User: How can a nanobody grip a helical surface where greasy side chains lie among charged and polar ones? My target is an odorant binding protein from Liriomyza.

Target sequence: MKFITFLLCAGAALAFVQCQDMPEKMKAIKEACQVESRASEDDIKAIAQGMPATSREGKCYHACFMKKLEVLSESGKLDAVKTKAFVSTLSQGNDLTTFMDIIDNCAPIEVEANHCEAASQYADCFTTMAKDKGVKLPRL

Starting nanobody: QVQLQESGGGLVQAGGSLRLSCAASGSIPSDYFITWYRQAPGKQREWVATMSSDGSTFYASSVEGRFTLSRDNAKNTVYLQMNSLKPEDTAVYYCNLITEKGTYWGQGTQVTVSS

Computed backbone of the complex, before any changes:
Amino acid sequence: MKFITFLLCAGAALAFVQCQDMPEKMKAIKEACQVESRASEDDIKAIAQGMPATSREGKCYHACFMKKLEVLSESGKLDAVKTKAFVSTLSQGNDLTTFMDIIDNCAPIEVEANHCEAASQYADCFTTMAKDKGVKLPRL
Amino acid sequence: QVQLQESGGGLVQAGGSLRLSCAASGSIPSDYFITWYRQAPGKQREWVATMSSDGSTFYASSVEGRFTLSRDNAKNTVYLQMNSLKPEDTAVYYCNLITEKGTYWGQGTQVTVSS
Repeated sequence: MKFITFLLCAGAALAFVQCQDMPEKMKAIKEACQVESRASEDDIKAIAQGMPATSREGKCYHACFMKKLEVLSESGKLDAVKTKAFVSTLSQGNDLTTFMDIIDNCAPIEVEANHCEAASQYADCFTTMAKDKGVKLPRL
Repeated sequence: QVQLQESGGGLVQAGGSLRLSCAASGSIPSDYFITWYRQAPGKQREWVATMSSDGSTFYASSVEGRFTLSRDNAKNTVYLQMNSLKPEDTAVYYCNLITEKGTYWGQGTQVTVSS
């Protein structure tokens, strides 16, 4: 395991963008969060395809992913400013303003104290609003 | 309530330098990001660089080592120093302020790098 390299690059979502190619960055997060959550390959595949997590381990995998990107704070609340800043670094074409609006509308929703459930609730909000607005969420 | 104005664009020869400015007017929240984008003719808008309110800076790989962010808090202005410019850097450059209450865009400034 490459502890030193991961620690130097595993910080704010923006620092992560600078350290590695996007696919390598997502692979590193996927591997770390699979270990931490103990999510099955089926859970991970479903989440990657935009399907809701159905198991506790799958929800906790998603929460881990969002925390590594600093989208979800350690308190279990969506960090709207950091989430918008991360989305701003992605190649979104013409959808960037729409994604920022989705984040602003989802950030204040009431979520459960359990961070795994909270992450699932934010993901549901993002998915529902993206569908309503006719845009596709970025695949991670 | 916040307005952004870019300046400093122009025509420059390849290998040259320009410094862009993004001046903010109005009340700026304490937690924010300032981001530079660019859009070349016929292309989608592309992220260039970001500065957080804590002073941390982040750069797209295509510009890292050539572009540098700095700021003057007394003037509420962020600067993008662009060195070793290439024809591929030709674009309209926009600054964007990201806050908890919203995002704000400037009008853009044209940068043209001739070969």

Expert: It has to cover nonpolar patches without burying charges that lack a partner. All structures and binding effects here come from computation, not measurement. Numbering is sequential along each chain, with no antibody scheme, and each round is compared with the baseline, the best design so far.

User: What does N96K do in the binder's CDR3?

Expert: N96 only grazes target M100. The variant is predicted to bind more weakly and has no reliable pose. Lysine's charge may be unwelcome so near the methionine.

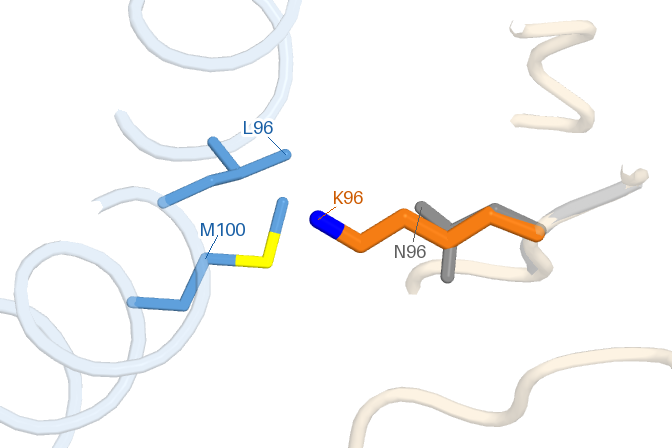
N96K beside target L96 and M100, with the old side chain gray, the new one orange and target residues blue. Throughout, dashed lines are the polar contacts of just the one model drawn; the discussion ignores those that don't recur across predictions.

User: And Y32D with T103R?

Expert: Y32 brushes target V81, and T103 brushes target K84 and M100. The pair underperforms in silico. Its placement is uncertain, and neither edit can be blamed alone.

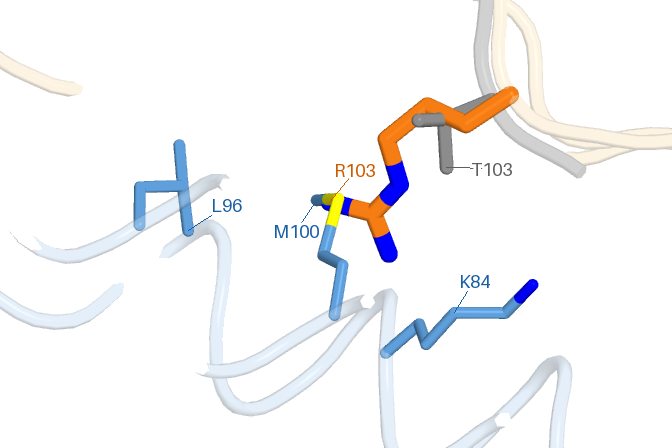
T103R with target K84, L96 and M100.

User: What about T103I alone?

Expert: Starting from the same faint contact with target K84 and M100, this edit is predicted to destabilize the complex. No dependable pose emerges, but extra hydrophobicity alone seems insufficient here.

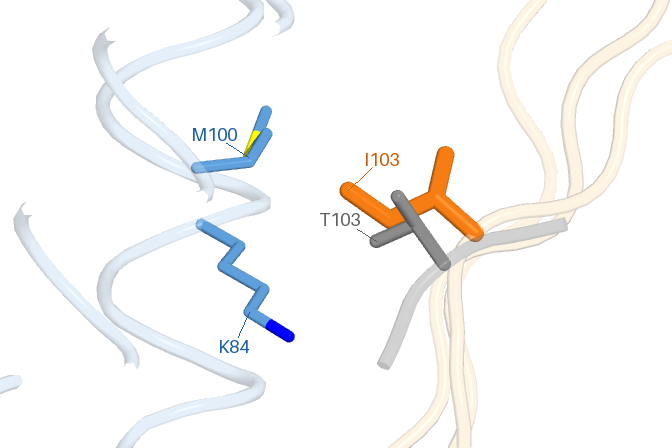
T103I with target K84 and M100.

User: How does I98W fare?

Expert: I98, in CDR3, nestles among target V81, K84, A85 and M100. With tryptophan, the nanobody is predicted to bind more weakly. The geometry is unresolved, though the indole may be too bulky for this space.

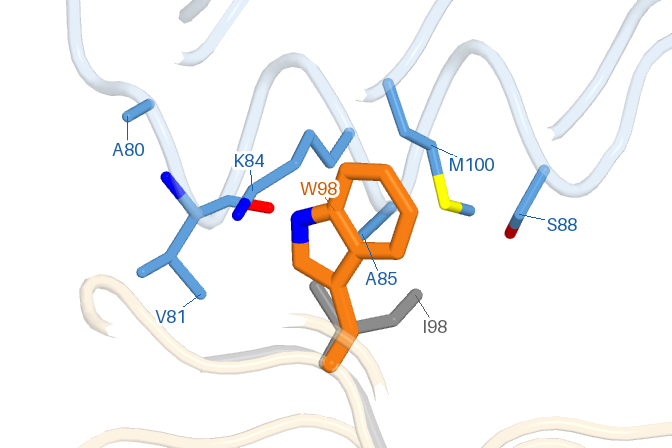
I98W among target V81, K84, A85 and M100.

User: What happens with D31W in CDR1?

Expert: D31 just reaches target V81. The edit underperforms in silico, leaving no trustworthy contacts to explain why.

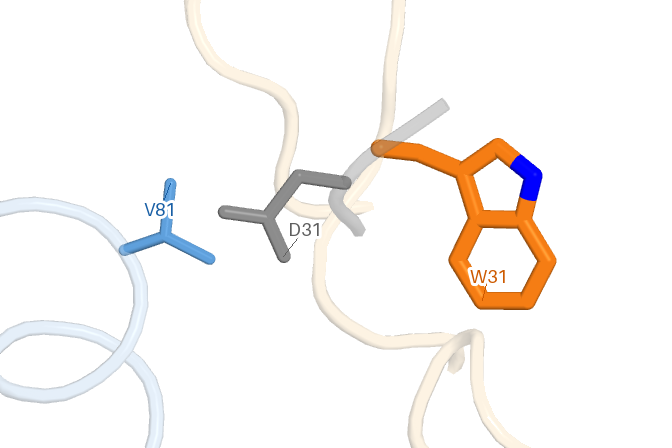
D31W beside target V81.

User: And T99V in CDR3?

Expert: T99 hydrogen-bonds through its backbone to target K84. The variant is predicted to bind far more tightly and becomes the baseline. Valine keeps that bond, and the gains appear elsewhere: binder D31 settles against target V81, while the backbones of binder Y59 and E100 bond to target Q18 and K84, respectively. Replacing a hydroxyl with a methyl preserves the branched shape and may favor a loop conformation that seats the whole nanobody better.

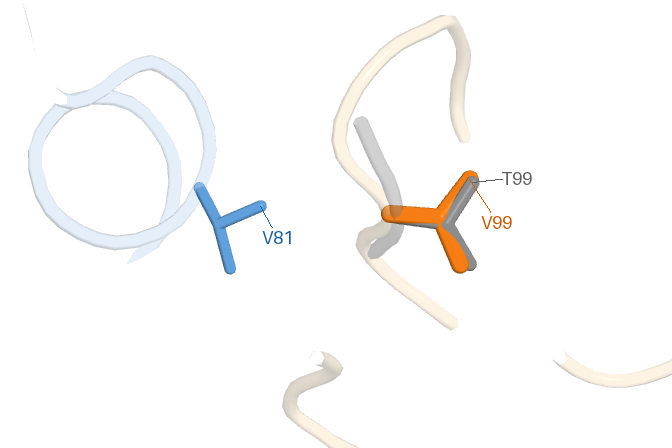
T99V with target V81.

User: What about D31Q with I98F?

Expert: D31 now rests on target V81, and I98 on target K84, A85 and M100. Together the edits are predicted to destabilize the complex severely. Q31 hardly reaches V81, and F98 trades A85 for target S88. Binder W47 leaves target V17, and the backbone bonds from binder E100 to target K84 and binder G102 to target D104 disappear. The ring may displace CDR3, though this round cannot separate the edits.

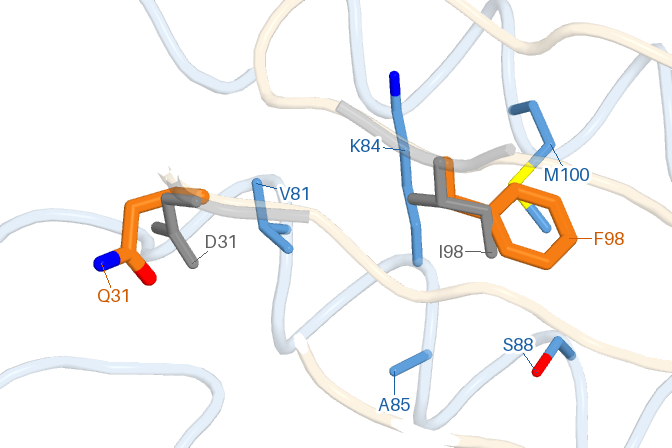
I98F and D31Q with target V81, K84, A85, S88 and M100.

User: And K101F with G102H?

Expert: In CDR3, K101 skims target K84 and D104, while the G102 backbone bonds to both. This variant is predicted to bind more weakly. F101 meets target P108 and takes over the backbone bond to D104, and H102 keeps the one to K84. Binder I98 gains target V81, and binder T103 exchanges contact with target M100 for a bond to K84. However, binder E100 loses its K84 bond, and binder D31 nears the similarly charged target D79. The rearrangement apparently costs more than it returns.

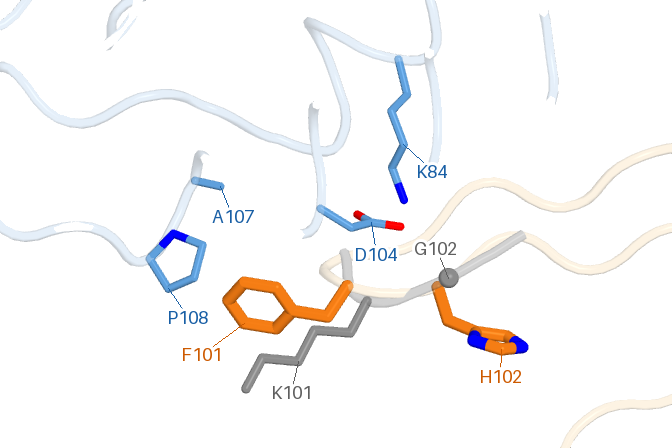
K101F and G102H with target K84, D104, A107 and P108.

User: What does T103Y do?

Expert: In the baseline, T103 lies against target M100. Tyrosine is predicted to stabilize the complex and is carried forward. It spans target T97, M100 and D101 and hydrogen-bonds to D101, while binder I98 picks up target V81. A broad ring with a polar tip probably suits this helix, covering the methionine while reaching the carboxylate.

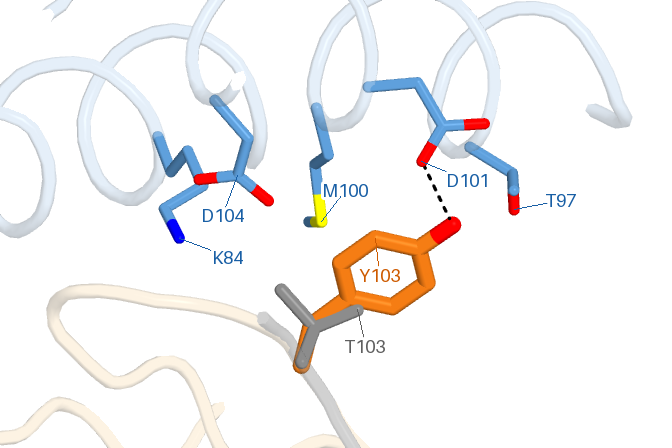
T103Y with target T97, M100 and D101.

User: How about F58Y with V99T?

Expert: F58, in CDR2, has no consistent target contact at this stage, and the V99 backbone bonds to target K84. The pair underperforms badly in silico, with no settled pose. Undoing the helpful valine is the likely cause, although F58Y may contribute.

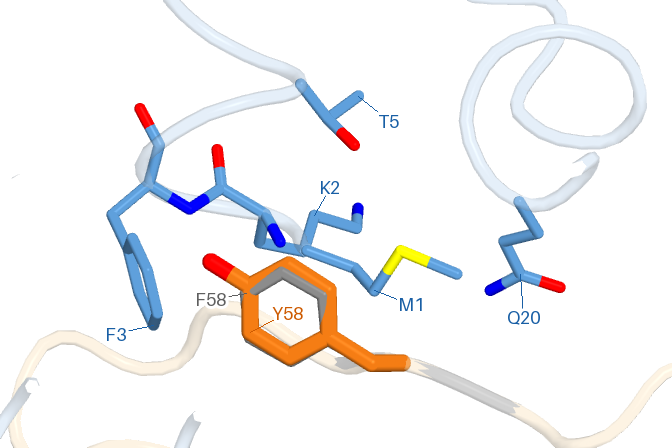
F58Y with target M1, K2, F3, T5 and Q20.

User: And I98L?

Expert: I98 touches target V81, K84, A85 and M100. The leucine variant is predicted to bind far more weakly and cannot be placed reliably. Leucine matches isoleucine in size, so this result and the aromatic variants together suggest that isoleucine's particular branched shape matters.

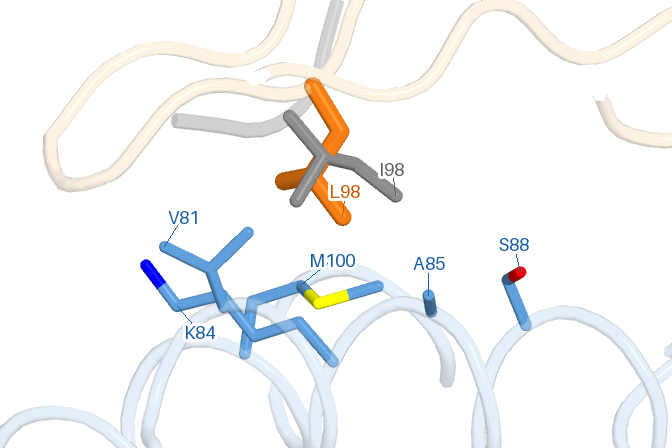
I98L among target V81, K84, A85, S88 and M100.

User: What comes of D31R with K101R?

Expert: D31 sits on target V81 near the negative target D79, and K101 lightly touches target K84 and D104. The pair outperforms the baseline in silico, and both edits are kept. R31 retains V81 and forms a salt bridge with D79, while R101 stays peripheral. Turning repulsion into attraction plausibly explains the gain, though neither edit is tested alone. Some strain may remain, since R31 is near target K82 and binder E100 now approaches D79.

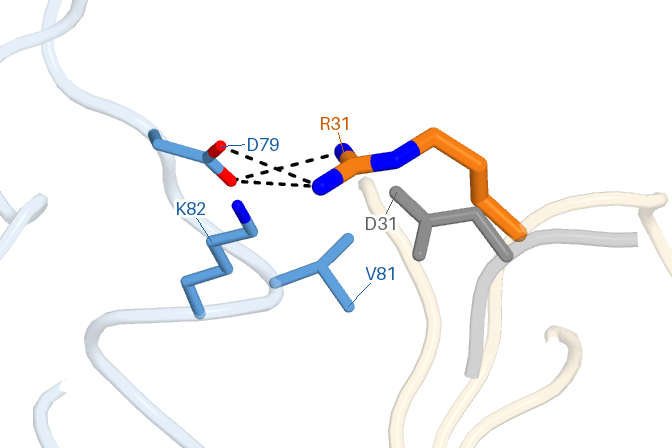
D31R with target D79, V81 and K82.

User: What about F58S?

Expert: In this baseline, F58 lies across target L14, A15 and Q18. Predicted binding is about the same, so the baseline stays. Serine keeps only Q18, and binder W47 loses target V17, suggesting that this patch contributes little.

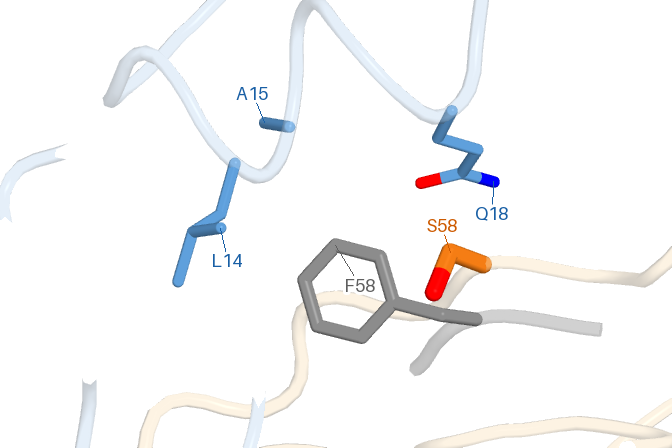
F58S with target L14, A15 and Q18.

User: And its neighbor, Y59F?

Expert: The Y59 backbone bonds to target Q18. The edit makes little difference in silico and is not kept. F59 has no persistent target contact, so both the bond and the hydroxyl seem dispensable.

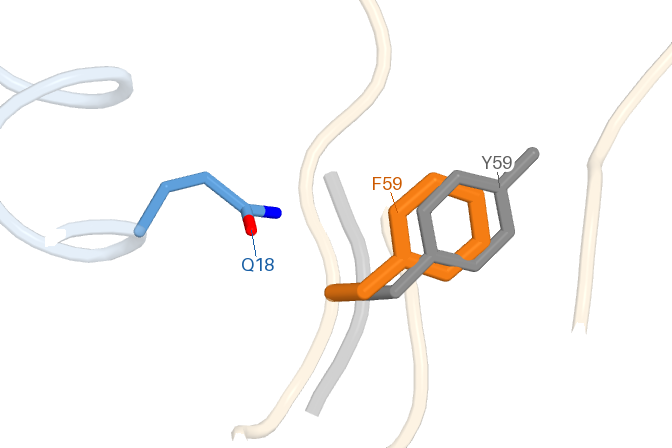
Y59F with target Q18.

User: How does Y103K fare?

Expert: Y103 covers target T97, M100 and D101 and bonds to D101. Lysine is predicted to destabilize the complex greatly. It keeps T97 and forms a salt bridge with D101, but abandons M100. Binder I98 also loses target V81, and binder G102 its bond to target K84. A charge pair apparently cannot replace the ring's packing and its support of the loop.

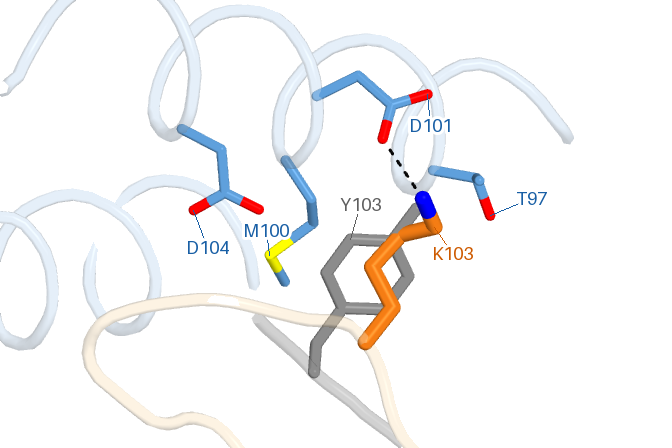
Y103K with target T97, M100, D101 and D104.

User: What does V99E do?

Expert: V99 engages target K84 through its backbone. With glutamate, the nanobody is predicted to bind more weakly. That bond survives, but the one from binder G102 to target D104 goes. Like threonine, this more polar residue may support the loop less well than valine.

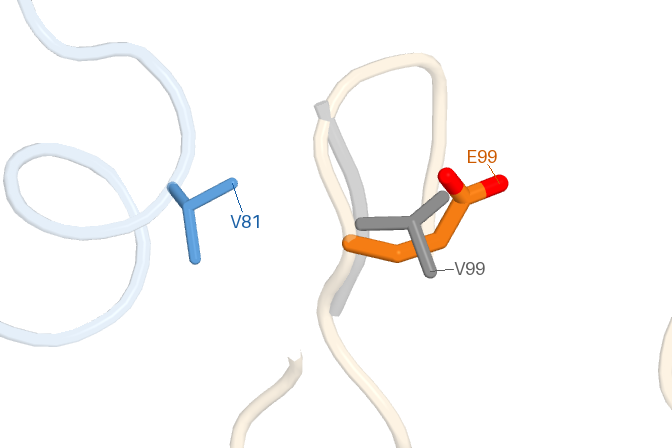
V99E with target V81.

User: And Y103T?

Expert: Y103 again starts against target T97, M100 and D101. The reversion underperforms in silico. Threonine touches target K84 and M100 but misses T97 and D101. Elsewhere, binder I98 loses target A85 and binder Q44 meets target Q92. Tyrosine's longer reach is probably what is missing.

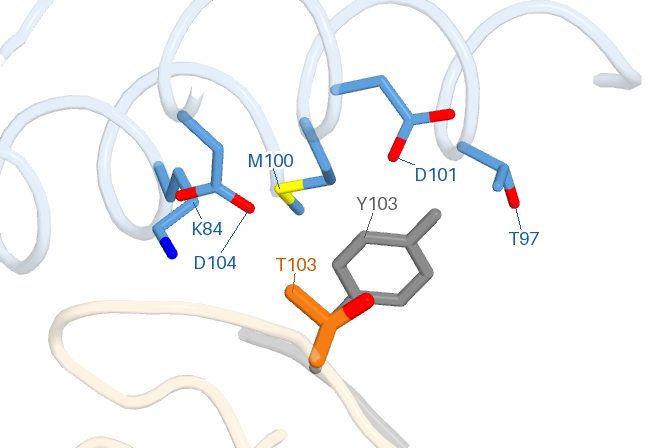
Y103T with target K84, T97, M100 and D101.

User: Which design comes out best, and what does this target want?

Expert: The best carries D31R, T99V, K101R and T103Y. It has a confidently modelled interface and is predicted to bind far more tightly than the start.

Final sequence: QVQLQESGGGLVQAGGSLRLSCAASGSIPSRYFITWYRQAPGKQREWVATMSSDGSTFYASSVEGRFTLSRDNAKNTVYLQMNSLKPEDTAVYYCNLIVERGYYWGQGTQVTVSS

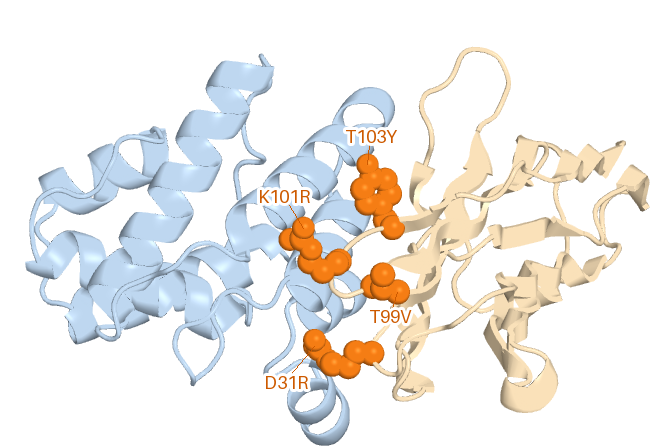
The final complex, with the target pale blue, the binder pale orange and side chains that differ from the start as orange spheres.

The predictions favor a CDR3 fitted closely around target K84 and M100. On the binder, that means isoleucine at 98 for shape, small nonpolar valine at 99, and tyrosine at 103 to cover target M100 and bond to target D101. Backbone bonds from binder V99, E100 and G102 hold target K84. Arginine at binder 31 appears to suit target D79, though it is tested only alongside K101R. Binder F33, Y37, W47 and W105 add aromatic contacts that no round probes, while positions 58 and 59 tolerate the single edits tried.

The predictions disfavor leucine or aromatics at binder 98, polar residues at 99, short or positively charged ones at 103, lysine at 96, tryptophan at 31, and rings placed together at 101 and 102.